# Antibody Fv designs against cytochrome c6

The target is cytochrome c6 from Euglena gracilis: GGADVFADNCSTCHVNGGNVISAGKVLSKTAIEEYLDGGYTKEAIEYQVRNGKGPMPAWEGVLSEDEIVAVTDYVYTQAGGAWANVS

The starting Fv, numbered sequentially along each chain: VH: QVQLVESGPALVKPTQTLTLTCSFSGFSLDEVFNALSWIRQPPGKALEWLALILFNDFELYSSSLKTRLTISKDTSKSQVVLTMTNMDPVDTATYYCARTGLLKPEREGAFSLWGRGTLVTVSS VL: QPVLTQPPSASGTPGQRVTISCSGSSSNSLGGPVSWYQQVPGTAPKLLIYGNDNRPSGVPDRFSGSKSATSASLAISGLQSEDEADYYCAAPDEEFIIVEVFGGGTKLTVL

The predicted pose of the binder on its target:
Amino acid sequence: GGADVFADNCSTCHVNGGNVISAGKVLSKTAIEEYLDGGYTKEAIEYQVRNGKGPMPAWEGVLSEDEIVAVTDYVYTQAGGAWANVS
Amino acid sequence: QVQLVESGPALVKPTQTLTLTCSFSGFSLDEVFNALSWIRQPPGKALEWLALILFNDFELYSSSLKTRLTISKDTSKSQVVLTMTNMDPVDTATYYCARTGLLKPEREGAFSLWGRGTLVTVSS
Amino acid sequence: QPVLTQPPSASGTPGQRVTISCSGSSSNSLGGPVSWYQQVPGTAPKLLIYGNDNRPSGVPDRFSGSKSATSASLAISGLQSEDEADYYCAAPDEEFIIVEVFGGGTKLTVL
Repeated sequence: GGADVFADNCSTCHVNGGNVISAGKVLSKTAIEEYLDGGYTKEAIEYQVRNGKGPMPAWEGVLSEDEIVAVTDYVYTQAGGAWANVS
Repeated sequence: QVQLVESGPALVKPTQTLTLTCSFSGFSLDEVFNALSWIRQPPGKALEWLALILFNDFELYSSSLKTRLTISKDTSKSQVVLTMTNMDPVDTATYYCARTGLLKPEREGAFSLWGRGTLVTVSS
Repeated sequence: QPVLTQPPSASGTPGQRVTISCSGSSSNSLGGPVSWYQQVPGTAPKLLIYGNDNRPSGVPDRFSGSKSATSASLAISGLQSEDEADYYCAAPDEEFIIVEVFGGGTKLTVL
């Protein structure tokens, strides 16, 4: 599921919903609303997963369609919940 | 064994372009989170970060020097190359390559692996 | 010009405890984890402390780090003659954590 996709592919840079490369570009709802074009939406998160941005790699063609959808849903849910206070 | 070795000219004349090579072994720069930086130290002075290149070819440069710097990698040769244009005597320094601490457990931005450094003197 | 300020020198006698300070700029204080490097003259820097207070394998426990909002400290207890070296603090750049900003360095003399 999305948690497994995240653990296998994303968590090394986004440990506990953080960001080990770019200060403040963490995966909390507040941070995502500030930094993503389109704000805190599944569509905006999915777009960034597919296309990457700066130091974040693009996952289009690397992850399957189901994996991209699953990890997008996972990030969306965690950002509004468990990761809401990540700074 | 994990190693970094810098190479390049020991002497450069003012206005010339410096080319430095960092040869690395024991790891792949294409692995996620590997990044390699260049850092310099003028004699008797502090360390100064210059540039880095990430596994996905993302490049960052010191803001004060970015118009003079270019970093690139050649993973088939296990090398990272830094060029610095328009050298001046104030650029005399020991130049180091260093791997950032992006690998677990070193993911806190620290430079856990350094090359031995190479002294570049800029003089007429 | 380093963003991080360290005293240019420090000294102590064998057996003493010495601290070396590292201060950030006023509005851009030490917002991220601080690292410390030891540099014996003629050699490359060696990582001594990362993440404010963690020691890499092989670093004696007499070296310790601490951090507040605007400053960090390296403490060396049981000072030994081989501790005579230059010490640099470093902290992440405000925008990119993977970019480290170094302090000006502190020359430690063991008397």

All structures and binding effects here come from computation, not measurement.

1. With heavy F33->G and light F96->W, the design is predicted to bind more tightly than the start and becomes the reference. In CDR-L3, F96 only grazes target I21 and S22, whereas the larger W96 rests against both and reaches P55. Light I98 also gains a backbone hydrogen bond to target I21. These gains may outweigh the contact with target T12 and C13 that heavy 33 largely surrenders in CDR-H1.

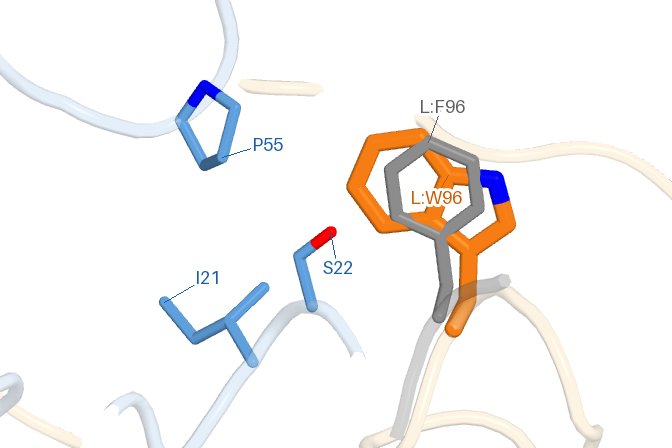
Light F96->W beside target I21, S22 and P55, with the old side chain gray, the new one orange and target residues blue. Dashes in these pictures mark polar contacts in a single prediction; the text goes by what most predictions agree on, which may be fewer bonds.

2. Bottom line on heavy F58->L and L103->F with light E95->L and I98->Q: much poorer predicted binding than the reference. The variant cannot be placed reliably, so its contacts are unknown. Removing the heavy F58 ring from target G54 and P55 could matter, as could putting polar glutamine beside hydrophobic target I21.

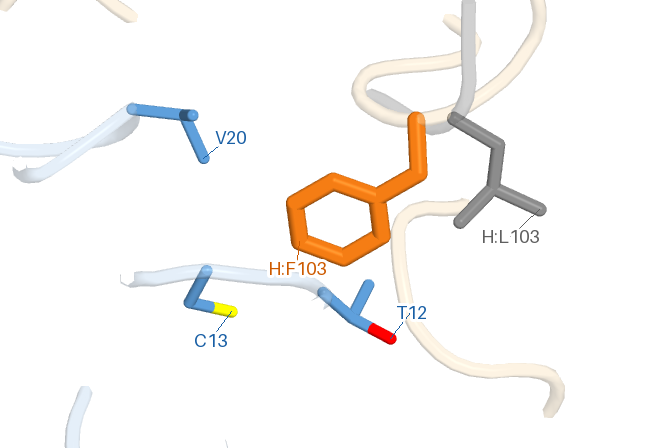
Heavy L103->F near target T12, C13 and V20, overlaid on the reference pose.

3. Heavy S112->Q with light I97->L seems to help predicted binding, and this design becomes the reference. Heavy 112 has no lasting target contact either way. Like isoleucine, L97 lies along target V20 through A23 and forms a backbone hydrogen bond with I21, while light I98 loses its own. Leucine's shape may fit better, but the contacts do not explain the gain.

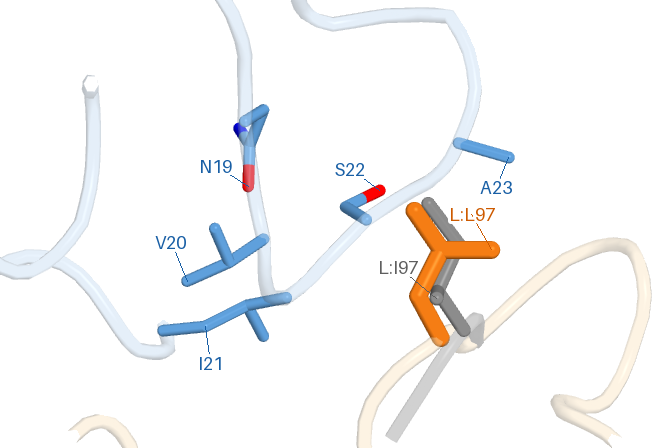
Light I97->L beside target N19 through A23.

4. The variant with heavy L54->Y and F58->I and light E94->D and L97->F is predicted to bind far less tightly than the reference. No trustworthy pose emerges. Bulkier rings might crowd target P55 at heavy 54 or the V20 loop at light 97, and heavy F58 is again missing.

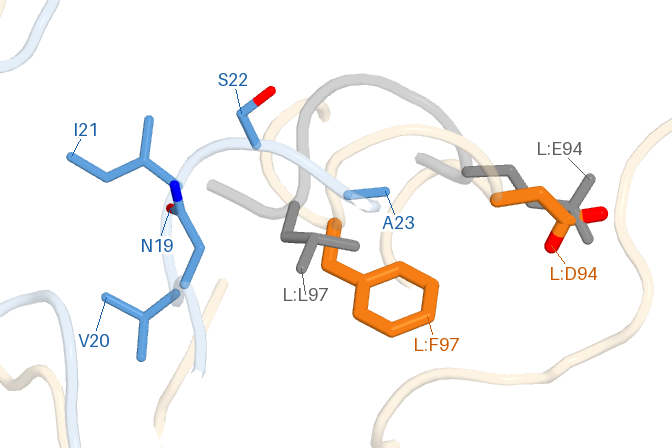
Light L97->F and E94->D near target N19 through A23, overlaid on the reference pose.

5. Bottom line on heavy V32->I, N34->T and E106->D with light P33->Y: improved predicted binding, making this the reference. Heavy V32 only brushes target T12, but I32, one carbon larger, settles against T12 and W59. The other substituted residues make no consistent target contact. In CDR-H3, heavy L103 takes over target V20 and I21 from heavy L102, and heavy P105 gains target V15. Better nonpolar coverage plausibly helps, though no single substitution can be credited.

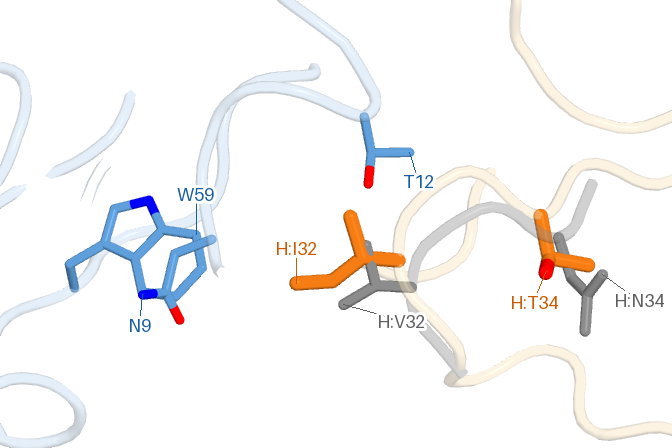
Heavy V32->I and N34->T near target N9, T12 and W59.

6. Heavy L103->G with light L97->I seems to hurt predicted binding, so the reference stands. Glycine has no side chain to cover target V20 and I21, and heavy P105 also leaves V20. Light I97 keeps its backbone hydrogen bond but no longer nestles against I21. Light I98 regains its bond to I21, which apparently cannot offset the lost hydrophobic contact.

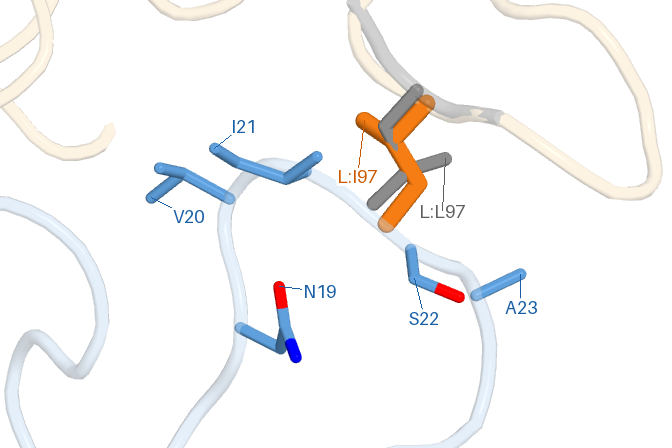
Light L97->I beside target N19 through A23.

7. The variant with light E95->K and I98->V is expected to bind far less tightly than the reference. Yet K95 keeps the backbone hydrogen bond to target A23, and V98 stays against target I21, adding a backbone bond. Heavy L54 gains I21 too. The contacts leave the loss unexplained; the charge reversal is one possible cause.

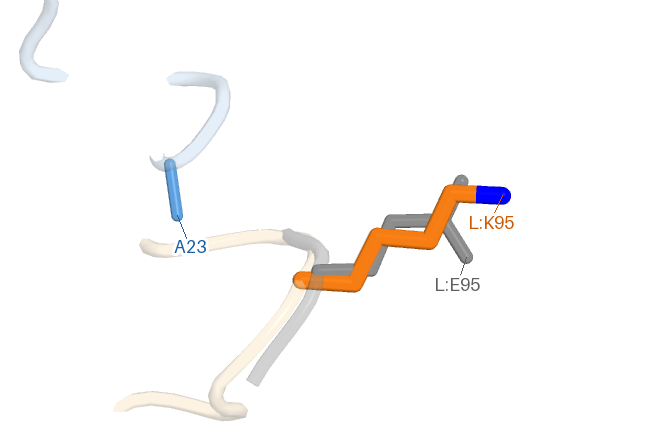
Light E95->K beside target A23.

8. Bottom line on heavy N56->L and K104->L: poorer predicted binding. In CDR-H2, N56 hydrogen-bonds to the backbone of target G54 and P55. Leucine's side chain cannot do this and meets P57 instead, a likely cost. Heavy 104 loses only a faint touch on target V20, but heavy L103 also loses target I21, and light W96 loses P55.

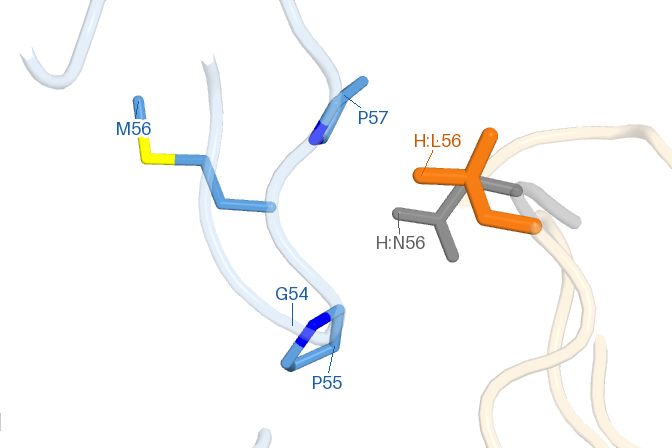
Heavy N56->L beside target G54 through P57.

9. Heavy P105->G with light W96->D seems to hurt predicted binding badly. Glycine gives up proline's contacts with target V15 and V20 and may loosen CDR-H3, where L103 loses V20 and I21 although L102 picks up I21. Small, charged D96 merely skims I21, probably a poor match for the largely nonpolar surface that tryptophan covers.

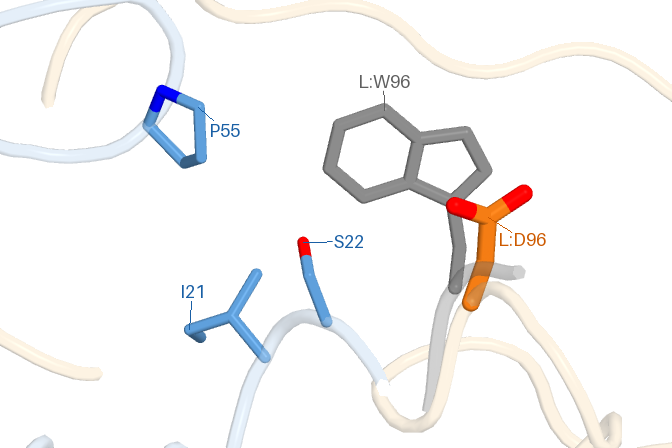
Light W96->D near target I21, S22 and P55.

10. The variant with heavy K104->G, G109->A and F111->L and light W96->F is predicted to bind about as tightly as the reference, which is retained. None of the new heavy residues holds a target contact, and F96 keeps only target P55. Heavy L103 leaves target V20 and I21, but heavy L102 reaches V20, and heavy R107 reaches V15 and V20. This rearrangement may compensate.

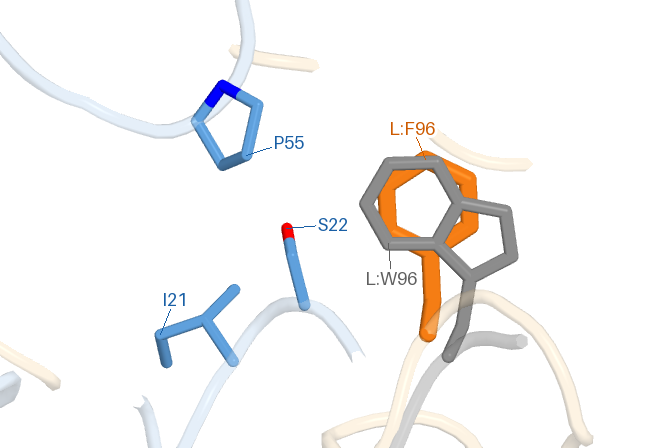
Light W96->F near target I21, S22 and P55.

11. Bottom line on heavy L103->S and light W96->Y: weaker predicted binding. Small, polar serine abandons target V20 and I21, while tyrosine only grazes I21 and S22 and misses P55. Heavy P105 also loses target V15 and V20. Heavy R107 again reaches V20, but seemingly cannot make up for so much uncovered surface.

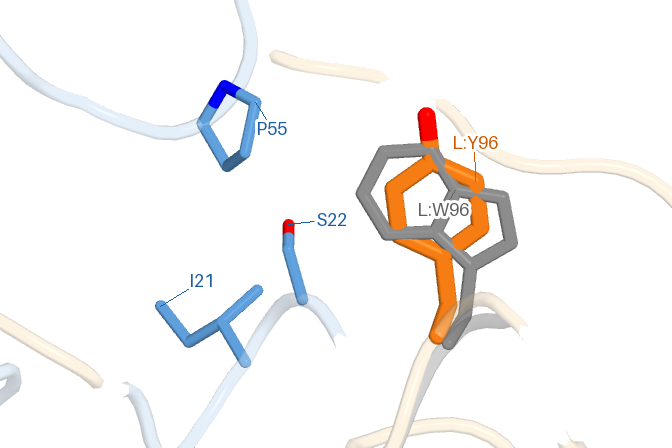
Light W96->Y near target I21, S22 and P55.

12. Heavy K104->F with light I98->V seems to hurt predicted binding. Heavy 104 remains marginal to target V20 and light 98 still meets target I21, so the contacts offer no explanation. Both designs containing V98 fall behind, hinting that isoleucine's extra carbon matters. The drop is smaller than in design 7, which suggests E95->K contributes there.

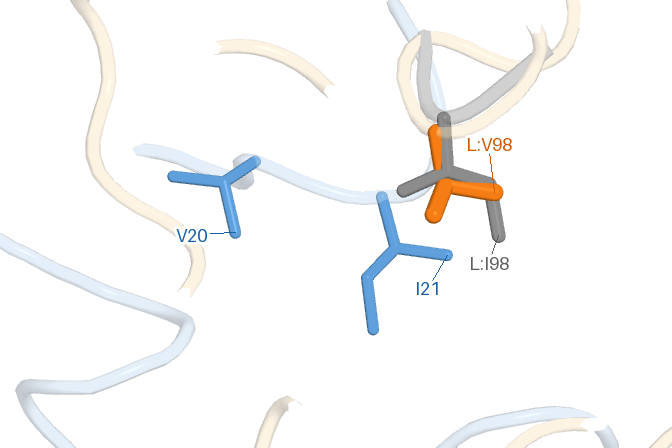
Light I98->V beside target V20 and I21.

13. The variant with heavy I32->D and N56->I is predicted to bind less tightly than the reference. Aspartate keeps target T12 but loses W59, and I56 touches target P55 without asparagine's hydrogen bonds. Heavy L54, F55 and L103 lose target P55, P57 and I21, respectively. As in design 8, the polar side chain at heavy 56 appears to help seat CDR-H2.

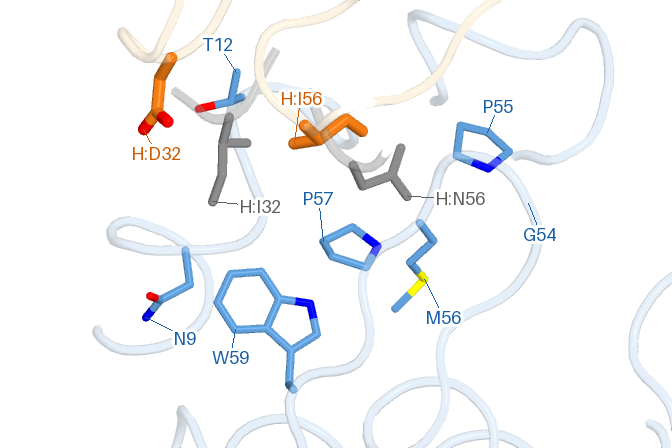
Heavy N56->I and I32->D near target N9, T12, G54 through P57, and W59.

14. Bottom line on heavy E108->R and light I98->F: far poorer predicted binding. R108 lies against target V20, which glutamate only brushes, and F98 still meets target I21. However, heavy L103 loses both residues, and heavy N56 draws back from target P55. The larger side chains may displace their neighbours, and the charge reversal could also contribute.

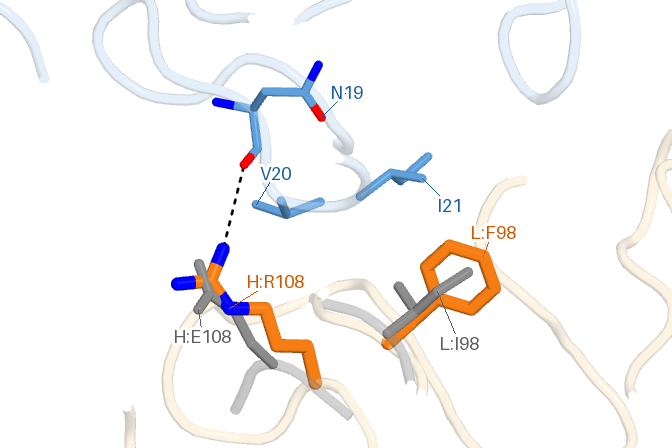
Heavy E108->R and light I98->F near target N19, V20 and I21.

15. Heavy F55->S and P105->Q with light E94->V and I98->Y seem to hurt predicted binding greatly. The pose is too uncertain to read contacts from. Polar residues replace the nonpolar partners of target P57, V15 and V20, and a bulky ring again replaces isoleucine beside I21; any of these could be responsible.

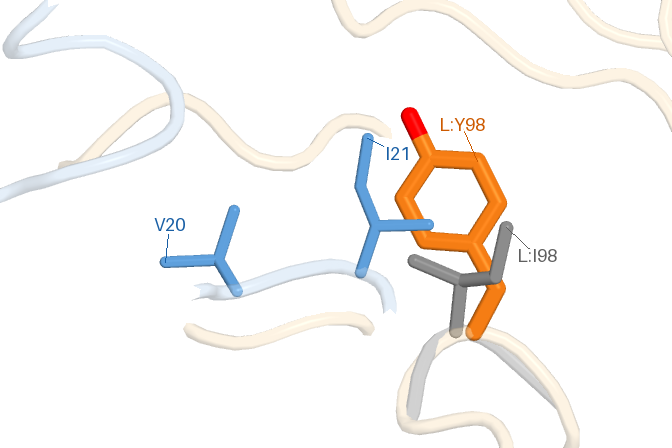
Light I98->Y near target V20 and I21.

16. The variant with heavy F58->G and light L97->D is expected to bind far less tightly than the reference and has no dependable pose. Glycine removes the ring covering target G54 and P55, while aspartate would put a charge against hydrophobic V20 and I21. Together these probably weaken both main contact patches.

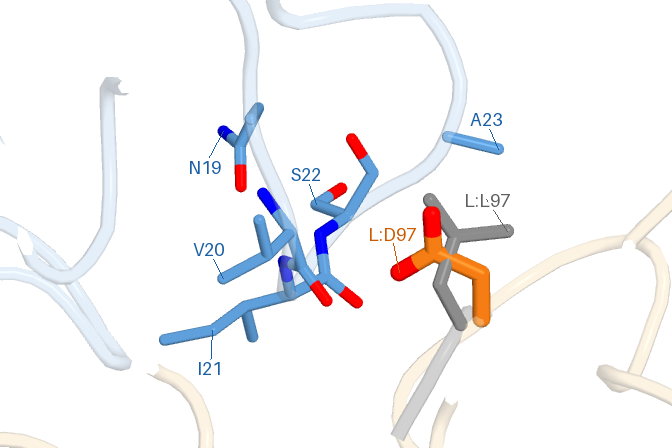
Light L97->D near target N19 through A23, overlaid on the reference pose.

The best design overall is design 5, which has a confidently modelled interface and is predicted to bind far better than the start. It carries heavy V32->I, F33->G, N34->T, E106->D and S112->Q, with light P33->Y, F96->W and I97->L.

Its sequence is: VH: QVQLVESGPALVKPTQTLTLTCSFSGFSLDEIGTALSWIRQPPGKALEWLALILFNDFELYSSSLKTRLTISKDTSKSQVVLTMTNMDPVDTATYYCARTGLLKPDREGAFQLWGRGTLVTVSS VL: QPVLTQPPSASGTPGQRVTISCSGSSSNSLGGYVSWYQQVPGTAPKLLIYGNDNRPSGVPDRFSGSKSATSASLAISGLQSEDEADYYCAAPDEEWLIVEVFGGGTKLTVL

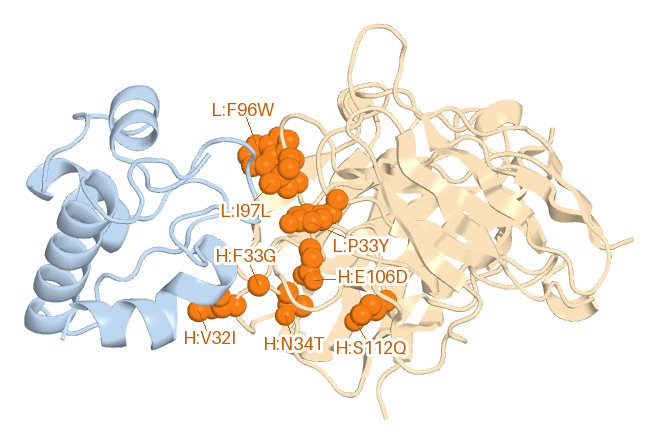
The final complex, with the target pale blue, the binder pale orange and side chains that differ from the start as orange spheres.

For this target, the predictions favor nonpolar coverage of two loops, anchored by hydrogen bonds to their backbones. Along target V20 through A23, they favor medium aliphatic side chains at light L97, light I98 and heavy L103, with backbone bonds from light L97 and E95. Heavy P105 extends the coverage to target V15. Light W96 bridges target I21 and P55, although phenylalanine is tolerated in one combination.

Along target G54 through P57, the predictions favor heavy L54, the rings of heavy F55 and F58, and the hydrogen-bonding amide of heavy N56. Heavy I32 adds hydrophobic contact with target T12 and W59.

They disfavor aspartate at heavy 32 or light 96 and 97, tiny side chains at heavy 103, aliphatic ones at heavy 56, replacing heavy F58 or light I98, and reversing the charge of light E95 or heavy E108. Because every substitution is tested alongside others, each of these preferences remains an inference.